The surface that the binder covers on its target, a GAF domain-containing protein from Pelagicoccus, is formed by helices from the two ends of the chain and a neighbouring strand and loop. It combines nonpolar side chains and threonines with several charged groups. The binder, a 65-residue minibinder, meets it mainly with its second and third helices.

Target sequence: MPHSSMLRTKGLIAQRASADRYDIFKAVCQDSAEGVDADRTSVWTFDSELSQIECQCCYDALDKSFTKGFVLKREDFPVYFKAIVEDNIVNAPHARTQQATREFTEPYFIPNGIHSLLDFIIQKDLVPIGIICCENRRGIRQWDKANEDYLRTIATLTSFLFN

Starting binder sequence: MRPLSKREKKYAKKLVKLMLKAPEEDVEDVMLAFYFKLRETDLSSEEPERILVGAKAAYEAIKAQ

Predicted structure:
Amino acid sequence: MPHSSMLRTKGLIAQRASADRYDIFKAVCQDSAEGVDADRTSVWTFDSELSQIECQCCYDALDKSFTKGFVLKREDFPVYFKAIVEDNIVNAPHARTQQATREFTEPYFIPNGIHSLLDFIIQKDLVPIGIICCENRRGIRQWDKANEDYLRTIATLTSFLFN
Amino acid sequence: MRPLSKREKKYAKKLVKLMLKAPEEDVEDVMLAFYFKLRETDLSSEEPERILVGAKAAYEAIKAQ
Repeated sequence: MPHSSMLRTKGLIAQRASADRYDIFKAVCQDSAEGVDADRTSVWTFDSELSQIECQCCYDALDKSFTKGFVLKREDFPVYFKAIVEDNIVNAPHARTQQATREFTEPYFIPNGIHSLLDFIIQKDLVPIGIICCENRRGIRQWDKANEDYLRTIATLTSFLFN
Repeated sequence: MRPLSKREKKYAKKLVKLMLKAPEEDVEDVMLAFYFKLRETDLSSEEPERILVGAKAAYEAIKAQ
């Protein structure tokens, strides 16, 4: 029996026509945090021109709190935006120094204590619509294939929210 | 996206047939149900997503004719 099979997300996605959209994003964040064992998880959506992403839900797994509303702009983080859109995944154990993510080091990673990042694109019909982000605060975290596969699956499920 | 494998194409063709039989408002639910079934197979983690994308493209091409 799959005990880490995204039970919150599967249940709400099956009921997506009537379920509250924010509740679905919360479920995605909670399942991702448990499935990947991440300190902090978030779901972001692109605008139509892929010029910015907006946080729809950010879950802190240590204190079980939720926030939302942060906006990140492509003009401020062009290397990251290119990497996530072109490669579909950014696997960054050394997020503060790796080329795809180091632009975040001073304005985001250091102030928030973040060391490692694993992000996966959400696509609908190959069109980028969002990102699922996993972050580790308490040191360098190596992300394995099972972590990547978990995010690939939950991103696919999440894409069914969008048309 | 790179071309679908023979195995992926086999599944995609099966899904397209189910999508074509369904009312248009039900097509996404057919795809979701099929995706859950694909995850219970021996496919690699990226194959189910690729099958969905390929099936959707083929379905749209048929409807556009």

Nothing here is measured in a laboratory: every structure and every effect is a computed prediction. Each variant is made from the best design so far, called the template, and is compared with it. All swaps are in the binder.

The first variant changes methionine 31 to alanine and leucine 32 to phenylalanine. Both original residues, in the second helix, lie against the target's Phe160, and Leu32 also touches its Ile13. Carrying these swaps, the binder is predicted to interact far more weakly than the template, and no reliable binding arrangement emerges. Shrinking one side chain while enlarging its neighbour may spoil the fit around Phe160.

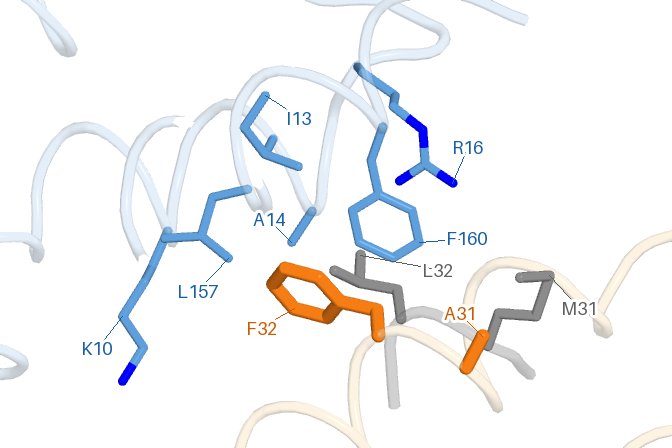
Leucine 32 to phenylalanine and methionine 31 to alanine near the target's Ile13 and Phe160, with old side chains in gray, new ones in orange and target residues in blue. Throughout, dashed lines are the polar contacts of just the one model drawn; the discussion ignores those that don't recur across predictions.

The next combines methionine 31 to glycine, arginine 39 to tyrosine and glutamate 46 to lysine. The original residues rest on the target's Phe160, Thr153 and Arg152, respectively. This variant is predicted to bind much worse. Tyr39 keeps the Thr153 contact and hydrogen bonds to the target's Lys10, but Gly31 hardly reaches Phe160, and Lys46 brings a positive charge close to Arg152. Lost packing, repulsion and glycine's tendency to loosen a helix could all contribute.

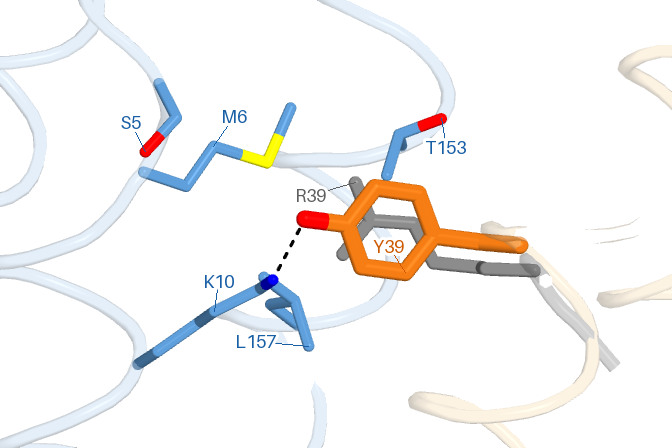
Arginine 39 to tyrosine, with the target's Lys10, Thr153 and Leu157.

In the third helix, glutamate 46 to aspartate is paired with glutamate 49 to phenylalanine. Glu46 lies against the target's Arg152, while Glu49 only grazes its Gln123, Arg152 and Thr156. The model expects binding to hold, and the template is retained. Asp46 stays on Arg152 and Phe49 settles onto the target's Leu126 and Thr156, but the binder's Tyr35 loses its packing against Thr153, which may offset the new contacts.

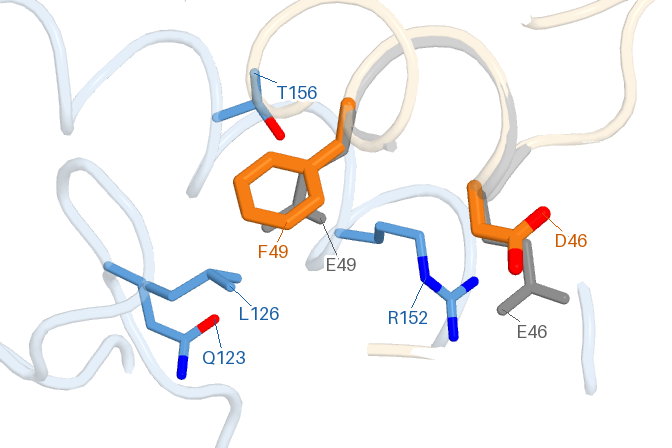
Glutamate 49 to phenylalanine and glutamate 46 to aspartate, with the target's Leu126, Arg152 and Thr156.

Another variant takes glutamate 28 to isoleucine, phenylalanine 36 to alanine and arginine 39 to threonine. Glu28 forms a salt bridge with the target's Lys124, Phe36 covers its Lys10 and Leu157, and Arg39 touches its Thr153. The result is likely a far poorer binder than the template, and the model cannot place it with confidence. Losing a charge pair and much nonpolar bulk along the same helix is a plausible cause.

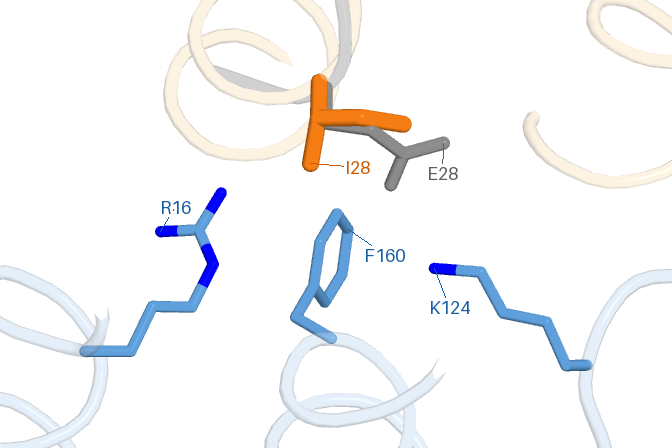
Glutamate 28 to isoleucine, overlaid on the template's pose beside the target's Arg16, Lys124 and Phe160.

Aspartate 29 to leucine comes with glutamate 49 to proline and lysine 56 to arginine. Asp29 and Lys56 form salt bridges with the target's Arg16 and Asp125, respectively, while Glu49 makes only glancing contact. With these swaps, the computed interaction is far weaker than the template's, and the binder's position is uncertain. Arginine preserves the charge at 56, so suspicion falls more on leucine, which cannot pair with Arg16, and on proline, which may distort the third helix.

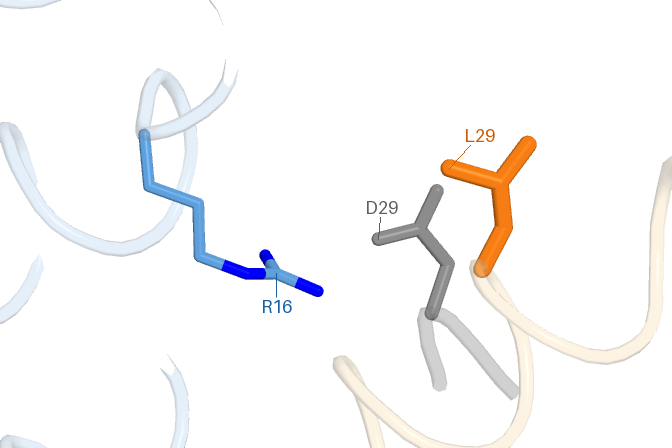
Aspartate 29 to leucine, overlaid on the template's pose beside the target's Arg16.

Phenylalanine 36 to glycine and leucine 52 to valine alter both contacting helices. Phe36 sits on the target's Lys10 and Leu157, and Leu52 on its Phe160. The variant is expected to bind much worse, and it yields no dependable complex. Both replacements are smaller and less suited to a helix, so they may leave the target's nonpolar surface poorly covered.

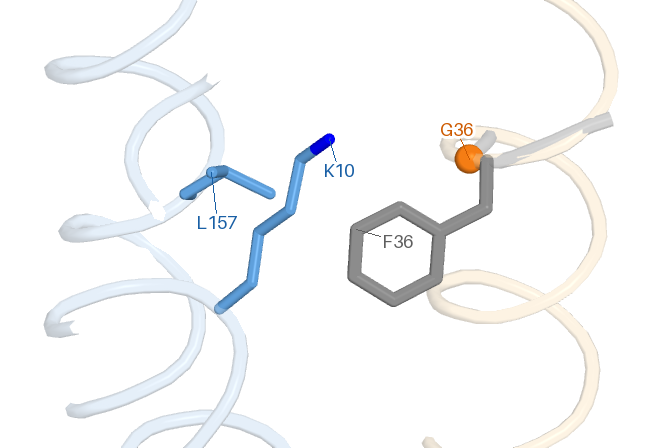
Phenylalanine 36 to glycine, overlaid on the template's pose with the target's Lys10 and Leu157.

Glutamate 28 to threonine is then combined with leucine 52 to aspartate, replacing the partners of the target's Lys124 and Phe160. The model expects binding to fall steeply and finds no convincing way to seat the binder. Threonine cannot form the salt bridge, but the larger cost may lie at 52, where a carboxylate would have to shed water to sit against an aromatic ring.

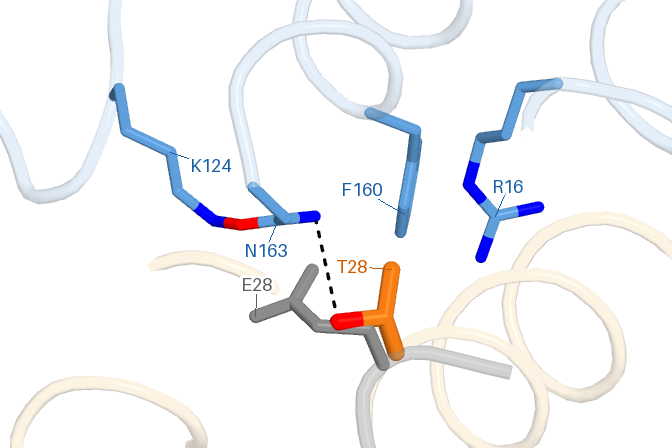
Glutamate 28 to threonine, with the target's Arg16, Lys124 and Phe160.

The following variant changes glutamate 49 to tyrosine and alanine 57 to glutamine. Glu49 skims the target's Gln123, Arg152 and Thr156, and Ala57 has no persistent contact. This is likely a better binder, and it becomes the template. Tyr49 lies on the target's Leu126 and Thr156 and hydrogen bonds to the Leu126 backbone, while Gln57 just brushes Leu126. The binder's Tyr35 also gains a hydrogen bond to the backbone of the target's Thr153. A ring with a polar tip may suit this partly polar site, although the gain belongs to the two swaps together.

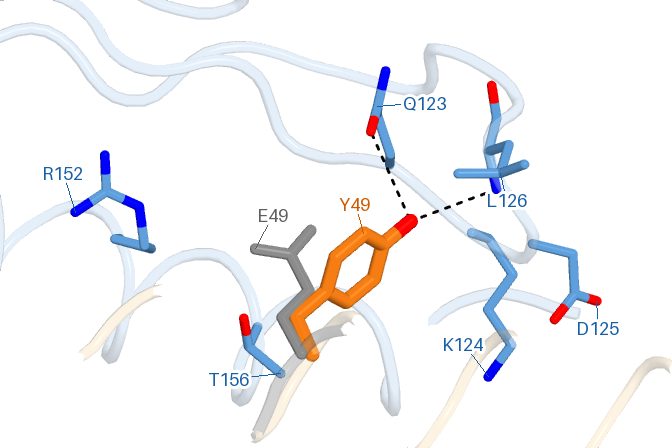
Glutamate 49 to tyrosine, with the target's Gln123, Leu126, Arg152 and Thr156.

On this template, methionine 31 to tryptophan accompanies serine 45 to asparagine. Met31 touches the target's Phe160, and Ser45, in the third helix, hydrogen bonds to its Asp149 and Arg152. Carrying both swaps, the binder forms a far weaker predicted interaction, with no well-defined placement. Each new side chain is bulkier than the one it replaces, and either could crowd the interface.

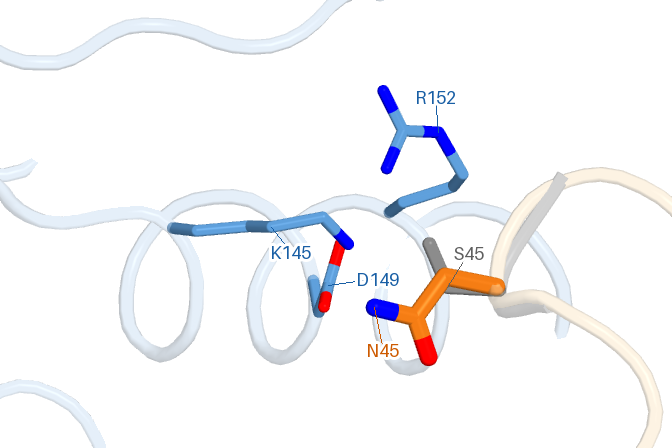
Serine 45 to asparagine, overlaid on the template's pose near the target's Asp149 and Arg152.

Leucine 32 to phenylalanine returns, now with tyrosine 35 to histidine. Leu32 contacts the target's Ile13 and Phe160, while Tyr35 lies across its Thr156 and Leu157 and bonds to the Thr153 backbone. The variant is predicted to bind much worse, and its docking is unresolved. Phenylalanine may fit poorly in the leucine's place, and the shorter, more polar histidine is unlikely to reproduce the tyrosine's contacts.

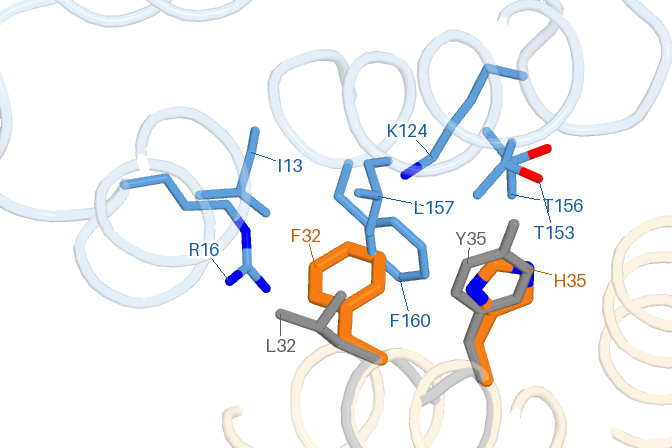
Leucine 32 to phenylalanine and tyrosine 35 to histidine, overlaid on the template's pose with the target's Ile13, Thr153, Leu157 and Phe160.

The next set is leucine 32 to glutamate, phenylalanine 36 to tryptophan and arginine 39 to glutamine. The original residues span the target's Ile13 and Phe160, its Lys10 and Leu157, and its Thr153, respectively. Here the model expects binding to drop sharply. Glu32 keeps the leucine's partners and adds a salt bridge to the target's Arg16, and Trp36 extends to its Met6. However, Gln39 scarcely meets Thr153, and the binder's Tyr49 comes off Thr156. Placing a charge against nonpolar residues may cost more than the salt bridge returns.

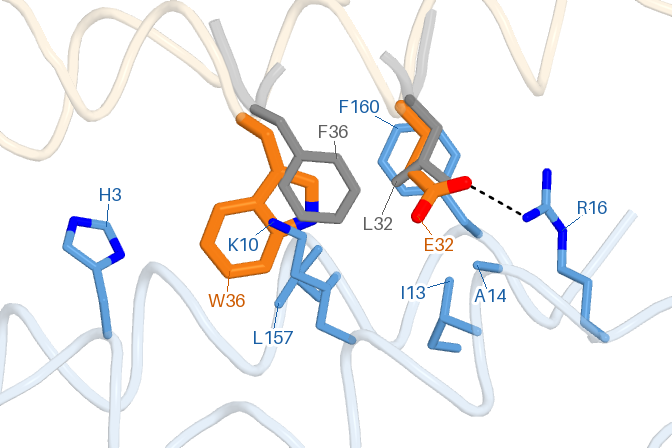
Leucine 32 to glutamate and phenylalanine 36 to tryptophan, with the target's Lys10, Ile13, Arg16, Leu157 and Phe160.

Leucine 32 to isoleucine is tried with tyrosine 35 to asparagine and glutamate 46 to aspartate. Leu32 meets the target's Ile13 and Phe160, Tyr35 its Thr153, Thr156 and Leu157, and Glu46 its Arg152. The outcome is likely a far poorer binder, with no trustworthy model of the complex. Since Asp46 is tolerated in an earlier variant, the lost ring at 35 and the altered branching at 32 are more probable causes.

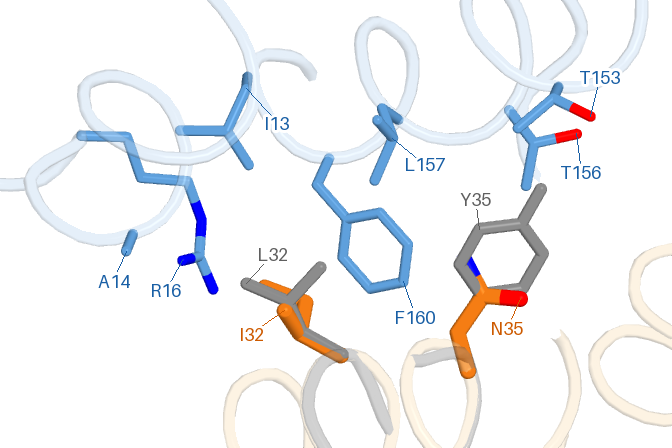
Leucine 32 to isoleucine and tyrosine 35 to asparagine, overlaid on the template's pose with the target's Ile13, Thr156, Leu157 and Phe160.

Glutamate 28 to tyrosine, arginine 39 to tyrosine and serine 45 to lysine replace residues that meet the target at Lys124, at Thr153, and at Asp149 and Arg152, respectively. The modelled interaction is far weaker than the template's, and the binder finds no settled position. A long, positive lysine may be hard to accommodate near Arg152, though either added ring could also be responsible.

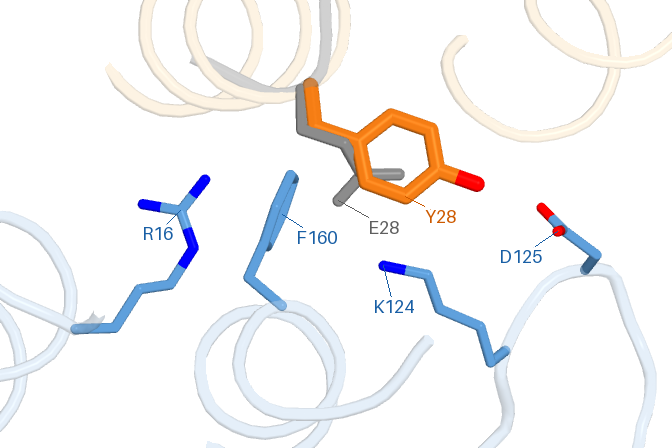
Glutamate 28 to tyrosine, overlaid on the template's pose near the target's Arg16, Lys124 and Phe160.

Phenylalanine 36 to methionine is paired with arginine 39 to glutamate. Phe36 rests on the target's Lys10 and Leu157, and Arg39 on its Thr153. This variant is predicted to bind better, and both swaps enter the template. Met36 preserves the phenylalanine's contacts with a more flexible chain, while Glu39 stays against Thr153 and now hydrogen bonds to it. Reversing the charge near the positive Lys10 may also help, but the two contributions cannot be separated.

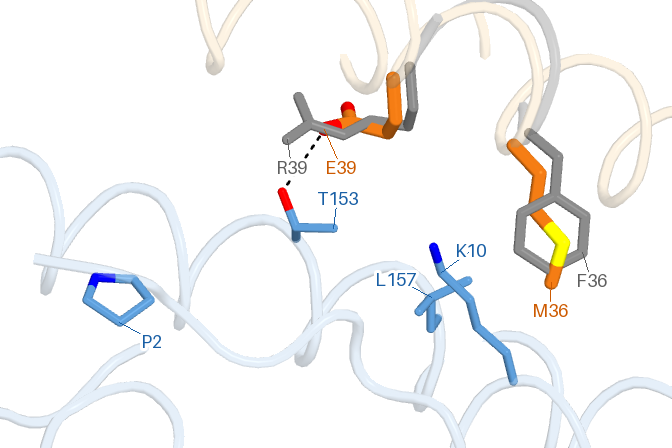
Arginine 39 to glutamate and phenylalanine 36 to methionine, with the target's Lys10, Thr153 and Leu157.

Glutamate 28 to serine and glutamate 60 to aspartate follow. Glu28 pairs with the target's Lys124, whereas Glu60 has no lasting contact. The model expects binding to stay about level, so the template stands. Ser28 exchanges the salt bridge for a hydrogen bond to the target's Arg16, Asp60 remains out of contact, and the binder's Tyr35 no longer presses on Thr153. The Lys124 bridge thus seems dispensable, at least when another polar contact replaces it.

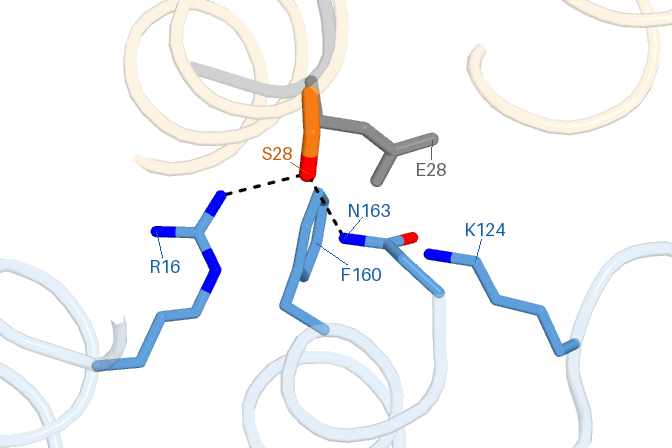
Glutamate 28 to serine, with the target's Arg16, Lys124 and Phe160.

Another variant joins glutamate 28 to aspartate with tyrosine 49 to glycine, replacing the partner of the target's Lys124 and the ring on its Leu126 and Thr156. It is likely on par with the template and is not adopted. Asp28 keeps the salt bridge, Gly49 makes no sustained contact, and the binder's Tyr35 again leaves Thr153. A new salt bridge between the binder's Glu46 and the target's Arg152 may compensate. Despite arriving with an earlier gain, Tyr49 does not appear essential.

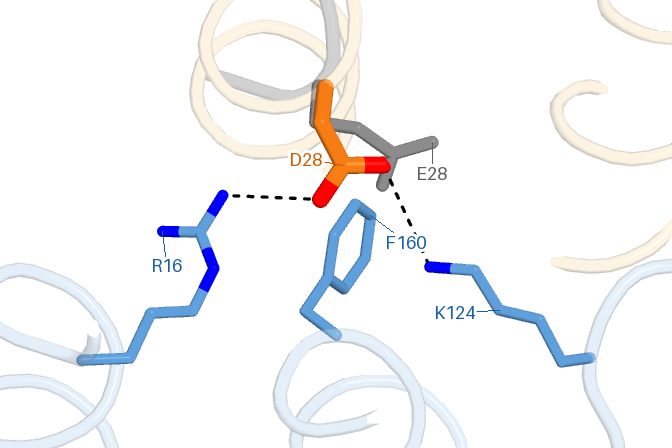
Glutamate 28 to aspartate, with the target's Arg16, Lys124 and Phe160.

Phenylalanine 34 to tyrosine, proline 48 to arginine and lysine 63 to methionine all affect residues without a regular contact on the target. Carrying them, the binder forms a stronger predicted interaction, and this variant becomes the template. Arg48 hydrogen bonds to the target's Thr153, while Tyr34 and Met63 remain out of contact. The binder's Tyr35 and Glu39 lose their packing on Thr153, and its Met1 leaves the target's Leu126. The new bond, or a steadier third helix without proline, may help, but the contacts do not clearly explain the gain.

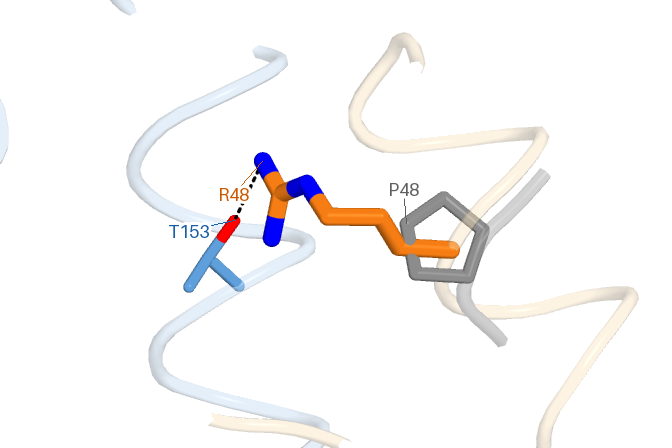
Proline 48 to arginine, with the target's Thr153.

Methionine 31 to arginine is combined with glutamate 46 to tyrosine and tyrosine 49 to alanine. Met31 touches the target's Phe160 and Glu46 its Arg152, while Tyr49 covers its Leu126 and Thr156 and, in this template, hydrogen bonds to its Gln123. The variant is expected to bind about as well, leaving the template unchanged. Arg31 still lies against Phe160 and forms a salt bridge with the target's Asp125, though it also approaches the like-charged Lys124. Tyr46 stays on Arg152, and Ala49 only brushes Thr156. The binder's Met1 regains Leu126, and its Ser45 packs against Arg152. Arginine's long, flexible stem may stand in for methionine in a way that alanine, glycine and tryptophan cannot.

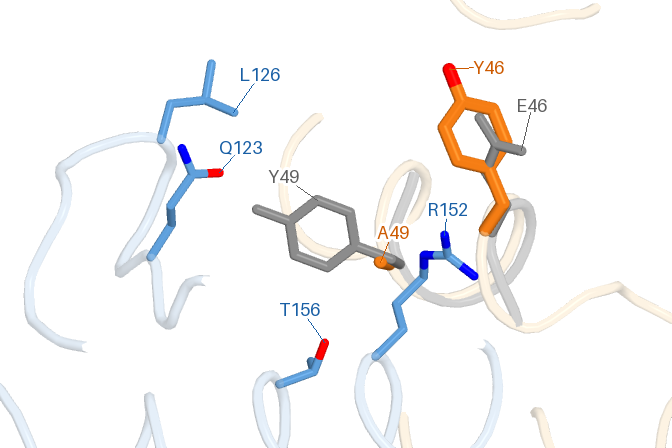
Tyrosine 49 to alanine and glutamate 46 to tyrosine, with the target's Gln123, Leu126, Arg152 and Thr156.

Serine 45 to alanine is paired with tyrosine 49 to tryptophan. Ser45 hydrogen bonds to the target's Asp149 and Arg152, and Tyr49 engages its Gln123, Leu126 and Thr156. The model expects binding to hold, and neither swap is kept. Ala45 still sits against Asp149, and Trp49 covers Leu126, Arg152 and Thr156, but the hydrogen bonds of both original residues are gone. Together with the asparagine and lysine variants, this suggests that small size matters more than the hydroxyl at 45.

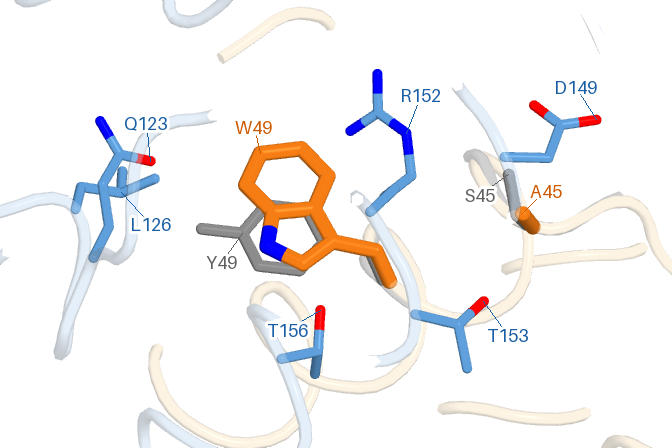
Tyrosine 49 to tryptophan and serine 45 to alanine, with the target's Leu126, Asp149, Arg152 and Thr156.

The best design overall differs from the start by Tyr34, Met36, Glu39, Arg48, Tyr49, Gln57 and Met63. Its predicted binding is far better than that of the starting binder, and its interface is modelled with confidence. In this complex, the binder's Glu39 forms a salt bridge with the target's Lys10.

Final binder sequence: MRPLSKREKKYAKKLVKLMLKAPEEDVEDVMLAYYMKLEETDLSSEERYRILVGAKQAYEAIMAQ

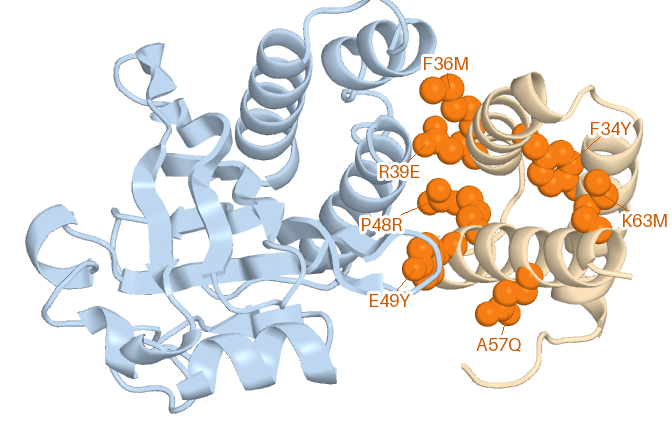
The whole final complex, with the target in pale blue, the binder in pale orange and side chains that differ from the start as orange spheres.

The predictions favor a binder that keeps the target's Ile13, Leu157 and Phe160 covered by well-fitted, largely nonpolar side chains. In the binder, this means leucine at 32 and 52, tyrosine at 35, methionine or phenylalanine at 36, and a long, flexible residue at 31. Every variant that alters 32, 35 or 52 fares much worse, although each carries other swaps too.

Around this core, the favored binder answers the target's Lys10 with Glu39, its Arg16 with Asp29 and its Asp125 with Lys56, and offers Arg48 to its Thr153. Binder position 45 appears to need a small residue, and position 28 accepts an acid or serine. Positions 46 and 49 are more forgiving: tyrosine at 49 suits the target's Leu126 and Thr156, but much smaller and larger residues are tolerated in combination with other swaps. The predictions argue against hollowing out the nonpolar core or putting an acid into it, crowding position 45, placing proline at 49, and setting lysine at 46 beside the target's Arg152.